# An Antibody Fv Against Pcc1: Substitution Notebook

Target, Pcc1 from Ordospora: MVFKALLELPCESPELVSIAICNEDAEVNKANVEYSHHDNHIVINLSAHRAKDLSRAINAILSRFRLCTETVEMCKSLQK

Starting design, an antibody Fv with VH and VL chains: VH: EVQLVQSGPELKKPGASVKVSCKASGYTFTDYIMNWVRQAPGQGLEWMGWINTNTGEPTYADDFKGRFVFSLDTSVSTAYLQISSLKAEDTAVYYCERSPYLGNWGQGTLVTVSS VL: DIQVTQSPSSLSASVGDRVTITCITSTDVFGLLNWYQQKPGKVPKLLISGASTLQPGVPSRFSGSGSGTDFTLTISSLQPEDVATYYCLQIVFVPATFGQGTKVEIK

The predicted pose of the binder on its target:
């Protein structure tokens, strides 16, 4: 059985964010993950044979996304 | 302005087929998934599935595997829902929705299936 | 499949009342839960994305909160134009899953 998830992550700086989250990671690598990035938006398709592997990959990606978006927001406020 | 314009209402007999269209404008069609949502009269919203507009790969909720087919014509920025072997319980409004974060809905297409 | 249990099924309140609607998911959905408003005879409208992000043009009396499996939509001061059915949707696991809806009426 294959478990699937879809993440559509809107963000203001998709090029910077996609670079930060498109890393190899032990938890992310437990799932089959396909990334695409667009003008205002990142799409991630995930699948795994075990629900736990899927959930862990989702959590890892979202943690990176949250950290990355916080970093981008901080950098924007310093530039004015 | 983002718009999703759906085809008009359909009245069908059991056993027939119907094809609902959803034409997108105001954005790059292949950048965002297209969801399909059903609402039977007096009932709640029911997610049917989605289609990857870049690859054409559909994903269906279990209740919609079989008689329901999502497809695309990217040359005219249009998504399609085809329902075959129509049953009375298929009577509903069918919506297309671009990406759930962006809140763009088609106006809905009423499909009525009656003897 | 992910279960999404929305409560209450319906409620009746007076203008100015604080209204609270809840959704509980059967597994952690990582804050990826949307709230929709559907007025009678109208198309659904996205109010809140990602549990707490208020959509442009939505009145500030609407707010969302929650994490993990427990999510809340709040209307701080109910207005006559808020008569509608409200739905939550988890948007991370396939299949995406709506709550069954909450019908809000004015007394």
């Amino acid at each position: 059985m294959v478990f699937k998830a879809l993440l559509e992550l809107p963000c203001e700086s998709p090029e910077l964010v996609s670079i930060a989250i498109c890393n190899e990671d032990a938890e992310v690598n437990k799932a089959n993950v396909e990334y695409s990035h667009h003008d205002n938006h990142i799409v991630i398709n995930l699948s795994a044979h075990r629900a736990k592997d899927l959930s862990r990959a989702i959590n890892a990606i979202l943690s990176r996304f949250r950290l990355c978006t916080e970093t981008v927001e901080m950098c924007k406020s310093l530039q004015k | 302005e983002v718009q999703l314009v759906q085809s008009g209402p359909e009245l069908k007999k059991p056993g027939a087929s119907v094809k609902v269209s959803c034409k997108a404008s105001g954005y790059t069609f292949t950048d965002y998934i297209m969801n399909w949502v059903r609402q039977a009269p007096g009932q709640g919203l029911e997610w049917m599935g989605w289609i990857n507009t870049n690859t054409g790969e559909p994903t269906y909720a279990d209740d919609f595997k079989g008689r329901f087919v999502f497809s695309l014509d990217t040359s005219v920025s249009t998504a399609y829902l085809q329902i075959s072997s129509l049953k009375a319980e298929d009577t509903a409004v069918y919506y297309c929705e671009r990406s759930p974060y962006l809140g763009n809905w088609g106006q809905g297409t009423l499909v009525t299936v009656s003897s | 499949d992910i279960q999404v249990t929305q409560s209450p099924s319906s409620l009746s309140a007076s203008v100015g009342d604080r209204v609270t609607i809840t959704c509980i998911t059967s597994t952690d959905v990582f804050g990826l839960l949307n709230w929709y408003q559907q007025k009678p005879g109208k198309v659904p409208k996205l109010l809140i994305s990602g549990a707490s992000t208020l959509q442009p043009g939505v009145p500030s009396r609407f707010s969302g909160s929650g994490s993990g499996t427990d999510f809340t939509l709040t209307i701080s001061s109910l207005q006559p134009e808020d008569v509608a059915t409200y739905y939550c949707l988890q948007i991370v696991f396939v299949p995406a899953t709506f709550g069954q809806g909450t019908k809000v009426e004015i007394k």

The target is the transcription factor Pcc1, and the sequence shown may be one domain of it. No experiment stands behind these pages: the structures, the contacts and the verdict on each candidate are all computed. Residues are numbered sequentially along each chain as shown.

The site combines a helix, a strand and a loop. VL covers the greasy side, where Leu54, Ile58 and Leu62 of the target helix lie near Lys4, Ala5, Leu6 and Leu7 of a target strand. In the starting design, VL Phe30 packs against Ser55, Ile58, Asn59 and Leu62, and VL Phe93 against Leu54 and Ile58. VL Val92 and Val94 pair backbone to backbone with target Leu6 and Lys4. VH covers the more polar side: Glu8, and the stretch from His38 through Asp39 and Asn40 to His41. There, VH Ile33, Ser99 and Tyr101 meet Glu8, Tyr32 meets His41, and Trp50 rests on Leu6.

Each candidate below is compared with the current lead, which at first is the starting design.

## VH Asp31→Arg with VL Leu32→Thr

VH Asp31 hydrogen-bonds to target His38 and packs against it, but it also sits close to Asp39, which carries the same negative charge. VL Leu32 packs on Leu62 of the target helix. One substitution reverses a charge; the other replaces a greasy side chain with a smaller, polar one.

Together they are predicted to destabilize the complex, and the current lead stands. The model cannot place either new side chain reliably, so no new contacts can be read. A plausible contributor is the loss of greasy surface opposite Leu62.

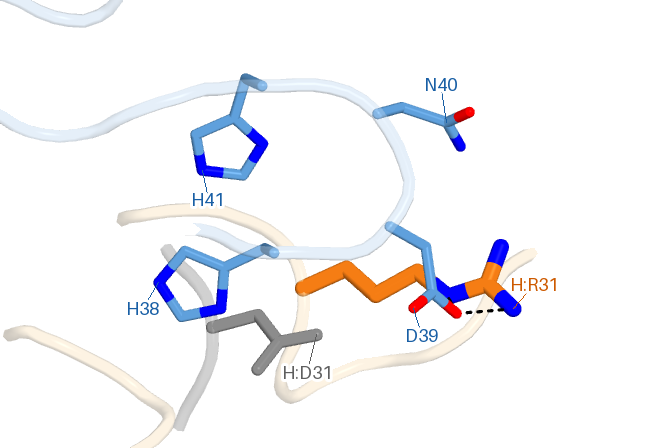
VH Asp31→Arg near target His38, Asp39, Asn40 and His41, with the old side chain in gray, the new one in orange and the target's residues in blue. Dashes in these pictures mark polar contacts in a single prediction; the text goes by what most predictions agree on, which may be fewer bonds.

## VL Phe30→His with VL Val92→Asp

VL Phe30 lies across Ser55, Ile58, Asn59 and Leu62 of the target helix. VL Val92 packs on target Leu7 and Ile58 while its backbone pairs with Leu6. Both substitutions bring polarity to this patch, and the second brings a negative charge.

Predicted binding is reduced, so neither substitution is carried forward. The modelled pose is too uncertain to show what His30 or Asp92 touches. The likely problem is polar and charged groups facing target leucine and isoleucine.

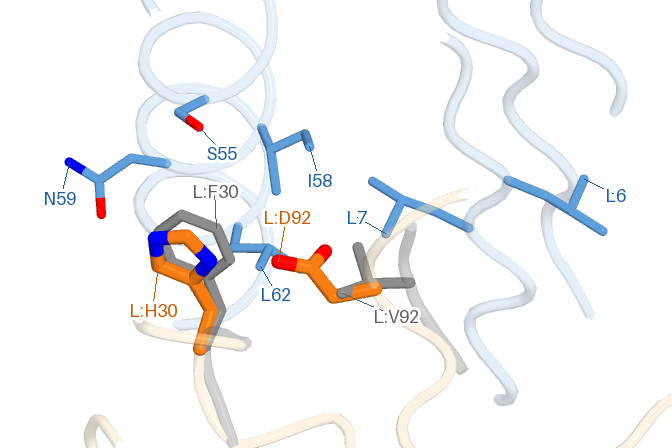
VL Phe30→His and Val92→Asp, laid onto the earlier design's pose, near target Leu6, Leu7, Ser55, Ile58, Asn59 and Leu62.

## VL Val92→Thr with VL Phe93→Ile

This candidate returns to VL Val92, with its backbone pairing to target Leu6 and its packing on Leu7 and Ile58. It also alters VL Phe93, which packs on Leu54 and Ile58. Thr is close to Val in size but more polar; Ile remains greasy but lacks an aromatic ring.

The pair is predicted to destabilize the complex, and the starting design remains the lead. Again, neither new side chain has a dependable position. Lost aromatic surface at 93 and added polarity at 92 could each contribute, and this candidate cannot separate them.

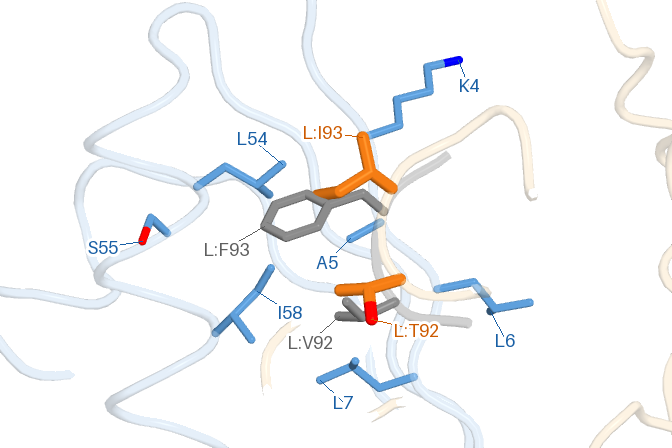
VL Val92→Thr and Phe93→Ile near target Lys4, Ala5, Leu6, Leu7, Leu54, Ser55 and Ile58.

## VH Asp31→Ser with VL Leu32→Met

VH Asp31 still has its bond to target His38 and its like-charged neighbor, Asp39. Ser is small and uncharged. VL Leu32, packed on target Leu62, becomes Met, which is also greasy but more flexible.

Predicted binding is improved, and both substitutions pass into the current lead. The backbone of VH Ser31 now hydrogen-bonds to target His41, while VL Met32 makes only slight contact with Leu7 and Leu9. Removing the like charge near Asp39 without adding bulk may help, though the share owed to each substitution is unknown.

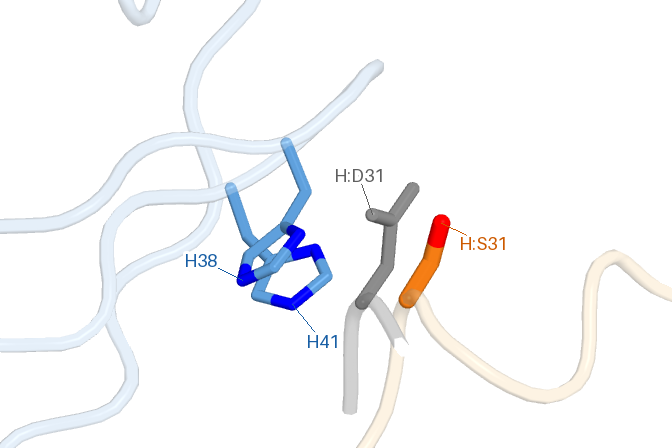
VH Asp31→Ser near target His38 and His41.

## VH Pro100→Ser with VH Tyr101→Trp

These neighbors lie in the third VH loop. Pro100 only grazes target Glu8, whereas Tyr101 packs on it. The first substitution replaces a rigid residue with a small polar one; the second trades one aromatic side chain for a larger one.

The candidate is predicted to stabilize the complex and becomes the current lead, with both substitutions kept. The backbone of Ser100 now hydrogen-bonds to Glu8. The Trp101 side chain bonds to the backbone of Glu8 and packs on both Glu8 and Pro10, although the backbone bond from VH Ser31 to His41 disappears. The added contact around Glu8 is a reasonable explanation, but it cannot be assigned to one residue.

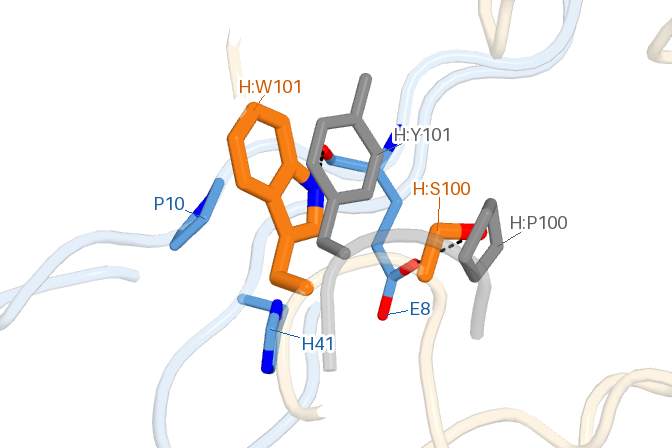
VH Tyr101→Trp and Pro100→Ser near target Glu8, Pro10 and His41.

## VH Ile33→Pro with VL Phe93→Lys

VH Ile33 packs on target Glu8. VL Phe93, on the other side of the site, packs on Leu54 and Ile58. Pro restricts the backbone of the first VH loop, while Lys puts a positive charge where an aromatic ring was.

The predicted loss is large, and the lead is unchanged. No trustworthy placement emerges for either new residue. The Lys charge probably suits the greasy Leu54 and Ile58 surface poorly, but Pro33 may be just as much to blame.

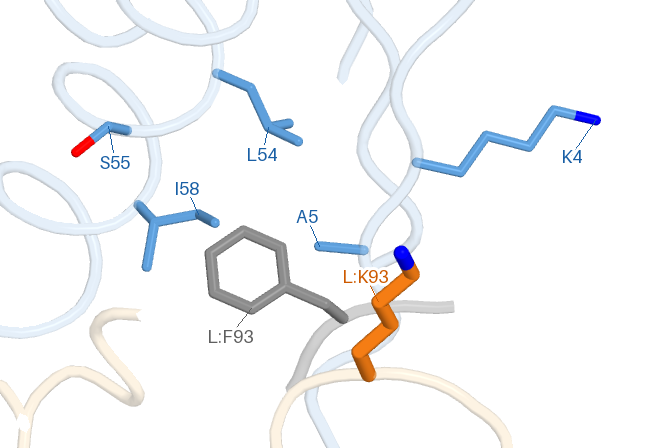
VL Phe93→Lys near target Lys4, Ala5, Leu54, Ser55 and Ile58.

## VH Asn54→Tyr with VL Val94→Thr

VH Asn54 sits at the margin, brushing target His37 and His38. VL Val94 packs on Lys4 and Ala5 and pairs with Lys4 through its backbone. One substitution adds a large aromatic side chain, the other a modest amount of polarity.

Predicted binding is essentially unchanged, so the current lead stays. Tyr54 finds no lasting contact with the target. Thr94 keeps the backbone pairing and the packing on Lys4 but gives up Ala5, while VH Trp50 gains packing on Asn45. The surviving backbone pairing may explain why the change at 94 costs so little.

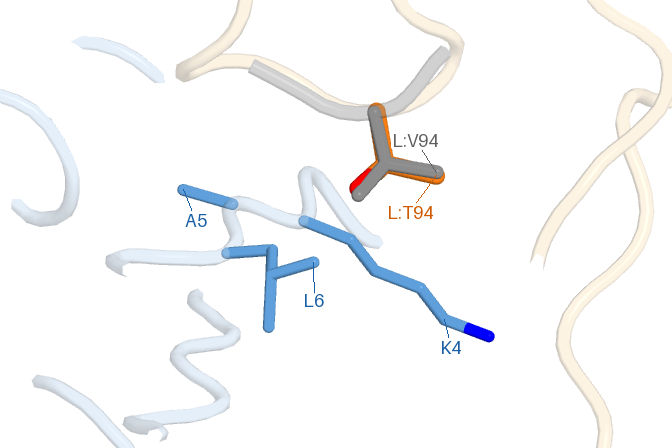
VL Val94→Thr near target Lys4, Ala5 and Leu6.

## VH Thr30→Tyr with VL Ile91→Leu

Both positions lie at the fringe of the contact. VH Thr30 grazes target His38, and VL Ile91 grazes Leu6. Tyr greatly enlarges the first side chain; Leu merely reshapes the second.

Predicted binding comes out about level, and neither substitution is adopted. The backbone of Tyr30 now hydrogen-bonds to His38, while Leu91 still only grazes Leu6. Elsewhere in VH, Tyr32 gains packing on Asn40, Trp50 packs on Val43, and Asn52 hydrogen-bonds to Ser36. The contacts do not explain why these additions bring no predicted gain.

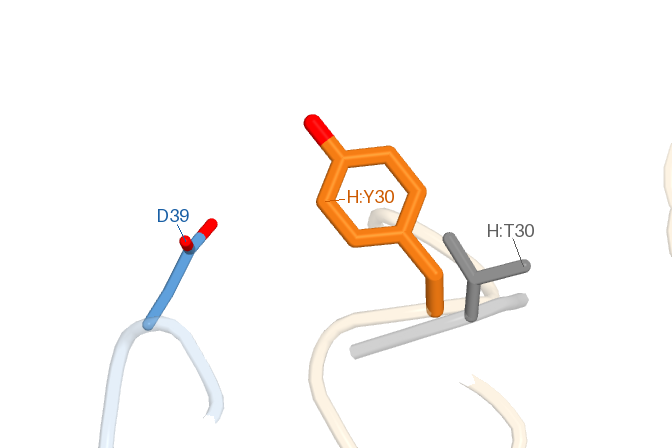
VH Thr30→Tyr near target Asp39.

## VH Asn54→His with VL Val94→Glu

The same two positions are tested with different chemistry. VH Asn54 has only its slight contact with target His37 and His38; VL Val94 has its backbone pairing with Lys4 and its packing on Lys4 and Ala5. His offers a smaller ring than Tyr, and Glu brings a negative charge close to Lys4.

The prediction shows no clear change, and the lead stands. His54 packs on His38. Glu94 keeps the backbone pairing and packs on Lys4, Ala5 and Leu6. Its charge is probably tolerated because Lys4, its neighbor, carries the opposite one.

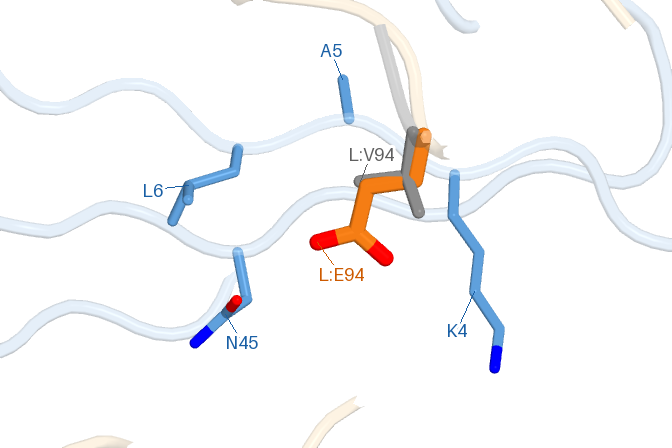
VL Val94→Glu near target Lys4, Ala5, Leu6 and Asn45.

## VH Tyr32→Arg with VL Phe30→Tyr

VH Tyr32 packs on target His41. VL Phe30 spans Ser55, Ile58, Asn59 and Leu62. Arg exchanges an aromatic ring for a long, positively charged chain, while Tyr adds only a hydroxyl to Phe.

Predicted binding is reduced, and both substitutions are dropped. Arg32 still packs on His41 and adds a hydrogen bond to Asn40, and the backbone bond from VH Ser31 to His41 returns. On the VL side, however, Tyr30 loses Ser55, and Val92 loses its packing on Ile58. A polar hydroxyl in the greasy helix patch is one possible cause, with the Arg substitution another.

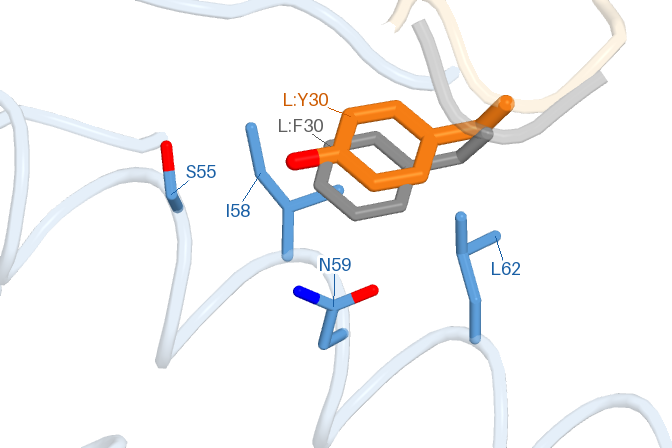
VL Phe30→Tyr near target Ser55, Ile58, Asn59 and Leu62.

## VH Asn54→Asp with VH Trp101→Tyr

VH Asn54 still has only its light touch on target His37 and His38. Trp101 packs on Glu8 and Pro10, and its side chain bonds to the Glu8 backbone. Asp introduces a negative charge at the margin; Tyr restores the starting residue at 101, now beside Ser100 instead of Pro100.

The candidate is predicted to stabilize the complex, and both substitutions enter the current lead. Asp54 barely meets His38. Tyr101 packs on Glu8, Pro10 and His41 and hydrogen-bonds to His41. The backbone of VH Ser31 bonds to His41 again, and Trp50 packs on Asn45. The aromatic reach to His41 is the likeliest source of the gain, though Asp54 may have a share.

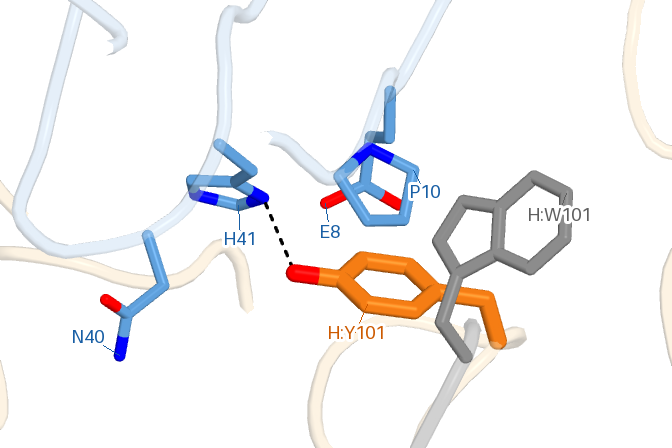
VH Trp101→Tyr near target Glu8, Pro10, Asn40 and His41.

## VH Ser31→Asp with VH Asn52→Phe

In the current lead, VH Ser31 packs on target His38 and Asp39, hydrogen-bonds to Asp39, and bonds to His41 through its backbone. VH Asn52 has no lasting contact with the target. Asp restores the starting charge at 31, and Phe puts a bulky ring at 52.

This is predicted to destabilize the complex severely, so the lead is kept. Neither new side chain settles into a believable position. Renewed repulsion between Asp31 and target Asp39 is a fair suspicion, but the bulk of Phe52 cannot be excluded.

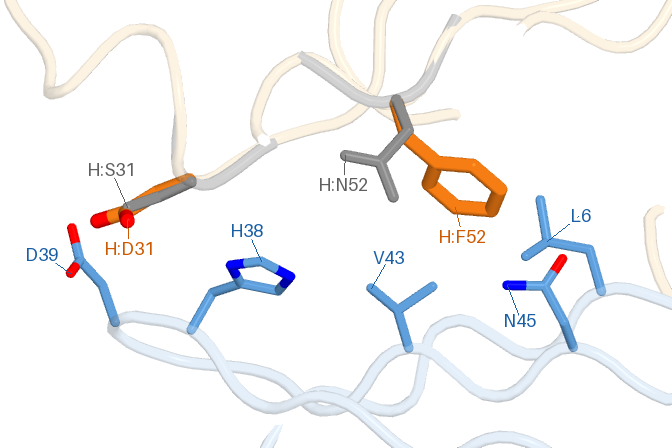
VH Ser31→Asp and Asn52→Phe, laid onto the earlier design's pose, near target Leu6, His38, Asp39, Val43 and Asn45.

## VH Tyr32→Gln with VH Tyr101→His

Both tyrosines meet target His41. Tyr32 packs on it; Tyr101 packs on it, hydrogen-bonds to it, and also covers Glu8 and Pro10. Gln is polar and has no ring, while His has a smaller ring than Tyr.

Predicted binding is reduced, and the two tyrosines remain in the lead. Gln32 only skims Asp39 and His41. His101 packs on Glu8 and Pro10, with a side-chain hydrogen bond to the Glu8 backbone, but no longer reaches His41. The shared loss of aromatic surface around His41 probably matters.

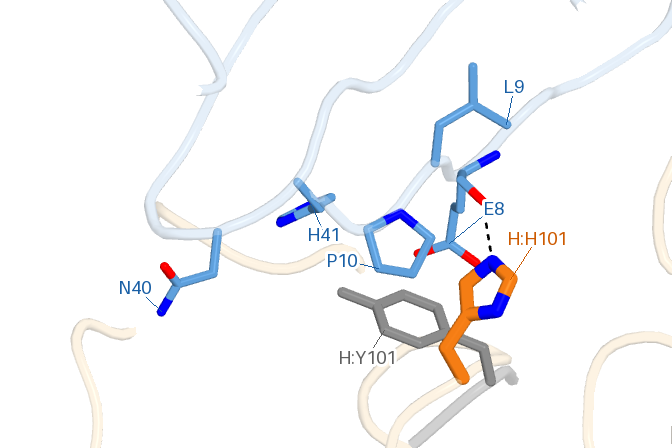
VH Tyr101→His near target Glu8, Leu9, Pro10, Asn40 and His41.

## VH Tyr101→Phe with VL Val92→Ile

VH Tyr101 has its packing on target Glu8, Pro10 and His41 and its hydrogen bond to His41. VL Val92 pairs with Leu6 through its backbone and packs on Leu7 and Ile58. Phe removes only the hydroxyl; Ile is a slightly larger greasy side chain.

Predicted binding is effectively unchanged, and the lead is retained. Phe101 packs on the same three residues without the hydrogen bond, and Ile92 preserves every contact of Val92. VH Tyr32 gains a hydrogen bond to Asn40, and VL Met32 now packs on Leu7. The retained ring and greasy surface plausibly account for the even result.

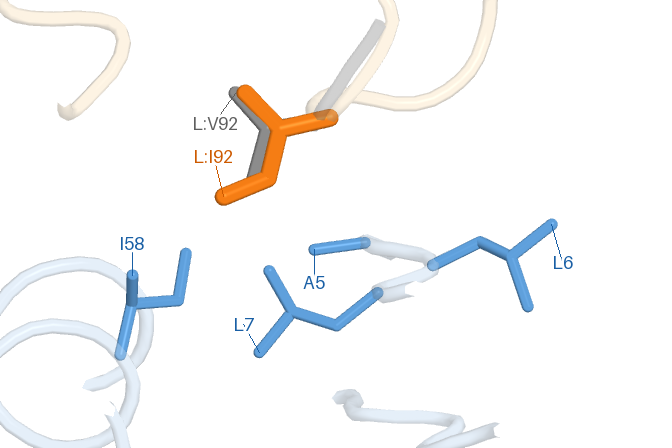
VL Val92→Ile near target Ala5, Leu6, Leu7 and Ile58.

## VH Ile33→Asn with VL Ile91→Val

VH Ile33 packs on target Glu8, and VL Ile91 brushes Leu6. Asn makes the first position polar, while Val only trims the second.

No meaningful shift in predicted binding follows, and the current lead stays as it is. Asn33 makes slight contact with Leu6 and Glu8, Val91 still brushes Leu6, and VH Trp50 loses its packing on Asn45. The packing of Ile33 on Glu8 may therefore contribute little, unless the two substitutions offset each other.

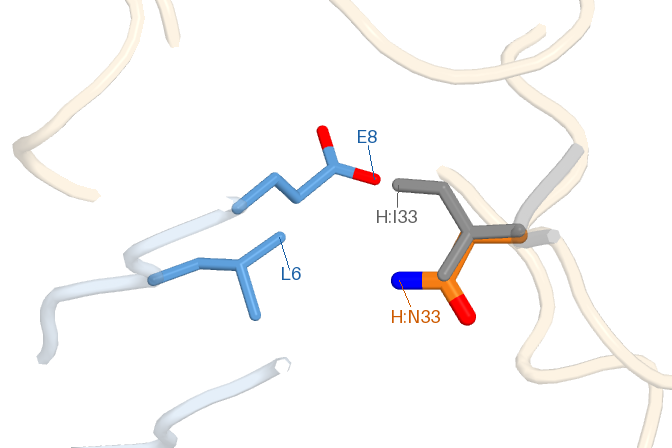
VH Ile33→Asn near target Leu6 and Glu8.

## VH Tyr101→Trp with VL Phe30→Met

VH Tyr101 touches target Glu8, Pro10 and His41, and VL Phe30 covers Ser55, Ile58, Asn59 and Leu62. Trp returns to 101, this time with Asp54 present in VH. Met keeps position 30 greasy but without a ring.

Predicted binding falls sharply, and neither substitution is accepted. Trp101 regains its side-chain bond to the Glu8 backbone and packs on Glu8 and Pro10, but loses His41. Met30 holds Ile58, Asn59 and Leu62 and lets go of Ser55. Loss of aromatic contact at both ends of the site is a sensible reading, although the drop looks large for so few lost contacts.

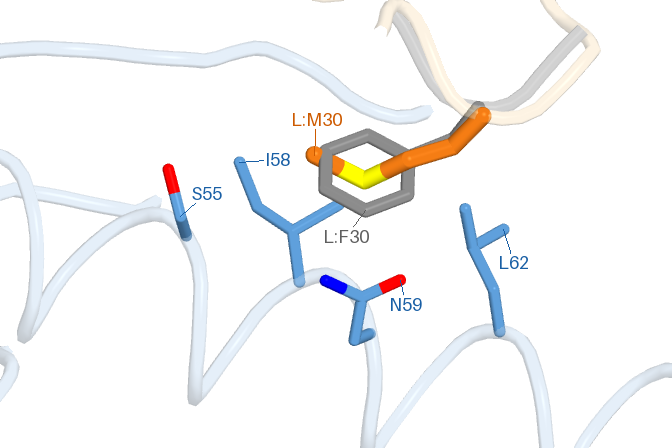
VL Phe30→Met near target Ser55, Ile58, Asn59 and Leu62.

## VH Ser31→Thr with VL Ile91→Asp

VH Ser31 packs on target His38 and Asp39, hydrogen-bonds to Asp39, and bonds to His41 through its backbone. VL Ile91 lightly touches Leu6. Thr adds one methyl group to Ser, whereas Asp puts a negative charge in place of a greasy side chain.

The pair is predicted to weaken binding greatly, and the lead holds. The model offers no dependable position for Thr31 or Asp91. A charge beside greasy Leu6 is the more obvious suspect, but the extra bulk at 31 is not cleared.

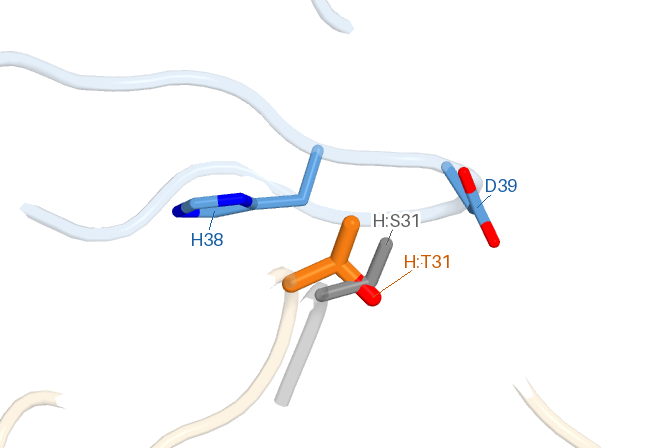
VH Ser31→Thr, laid onto the earlier design's pose, near target His38 and Asp39.

## The final lead

The best design overall is the lead set by VH Asn54→Asp with Trp101→Tyr. Relative to the start, it carries VH Asp31→Ser, Asn54→Asp and Pro100→Ser, plus VL Leu32→Met. Its predicted binding is far better than that of the starting design, while confidence in its modelled interface is moderate.

Final design, VH and VL: VH: EVQLVQSGPELKKPGASVKVSCKASGYTFTSYIMNWVRQAPGQGLEWMGWINTDTGEPTYADDFKGRFVFSLDTSVSTAYLQISSLKAEDTAVYYCERSSYLGNWGQGTLVTVSS VL: DIQVTQSPSSLSASVGDRVTITCITSTDVFGMLNWYQQKPGKVPKLLISGASTLQPGVPSRFSGSGSGTDFTLTISSLQPEDVATYYCLQIVFVPATFGQGTKVEIK

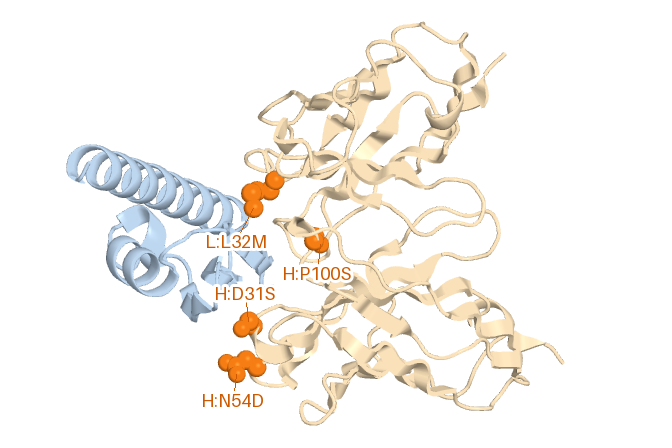
The whole final complex, with the target in pale blue, the binder in pale orange, and the side chains that differ from the start as orange spheres.

## What this target wants from a binder

The predictions favor a greasy, partly aromatic VL surface against the target helix and its neighboring strand. At VL 30, Phe is favored over His, Tyr and Met, each of which appears in a weaker candidate. Phe is also the best choice seen at VL 93, where Ile and Lys both accompany losses. VL 92 favors Val or Ile over Thr or Asp, and VL 32 seems to prefer Leu or Met to Thr. VL 94 is more forgiving: Thr and Glu both preserve the backbone pairing with target Lys4.

On the VH side, the predictions favor aromatic contact with target His41. Tyr or Phe at VH 101 provides it while also covering Glu8 and Pro10. His and Trp do not reach His41 in the candidates that set them against Tyr, although Trp did arrive in an earlier improvement alongside Ser100. Tyr at VH 32 also looks worth keeping, since Arg and Gln both appear in weaker candidates.

VH 31 favors a small, uncharged Ser beside His38 and Asp39; Asp, Arg and even Thr fare worse in combination. Ser100 and Asp54 belong to improved designs, but their own contributions remain unknown. VH Trp50 and Ser99 contact Leu6 and Glu8 and were never varied, so their importance is untested.

The main things to avoid are charge or added polarity against Leu6, Leu7, Leu54, Ile58 and Leu62, and negative charge beside Asp39. Pro at VH 33 and Phe at VH 52 also deserve caution. Because every candidate carries two substitutions, these are preferences to test singly, not settled rules.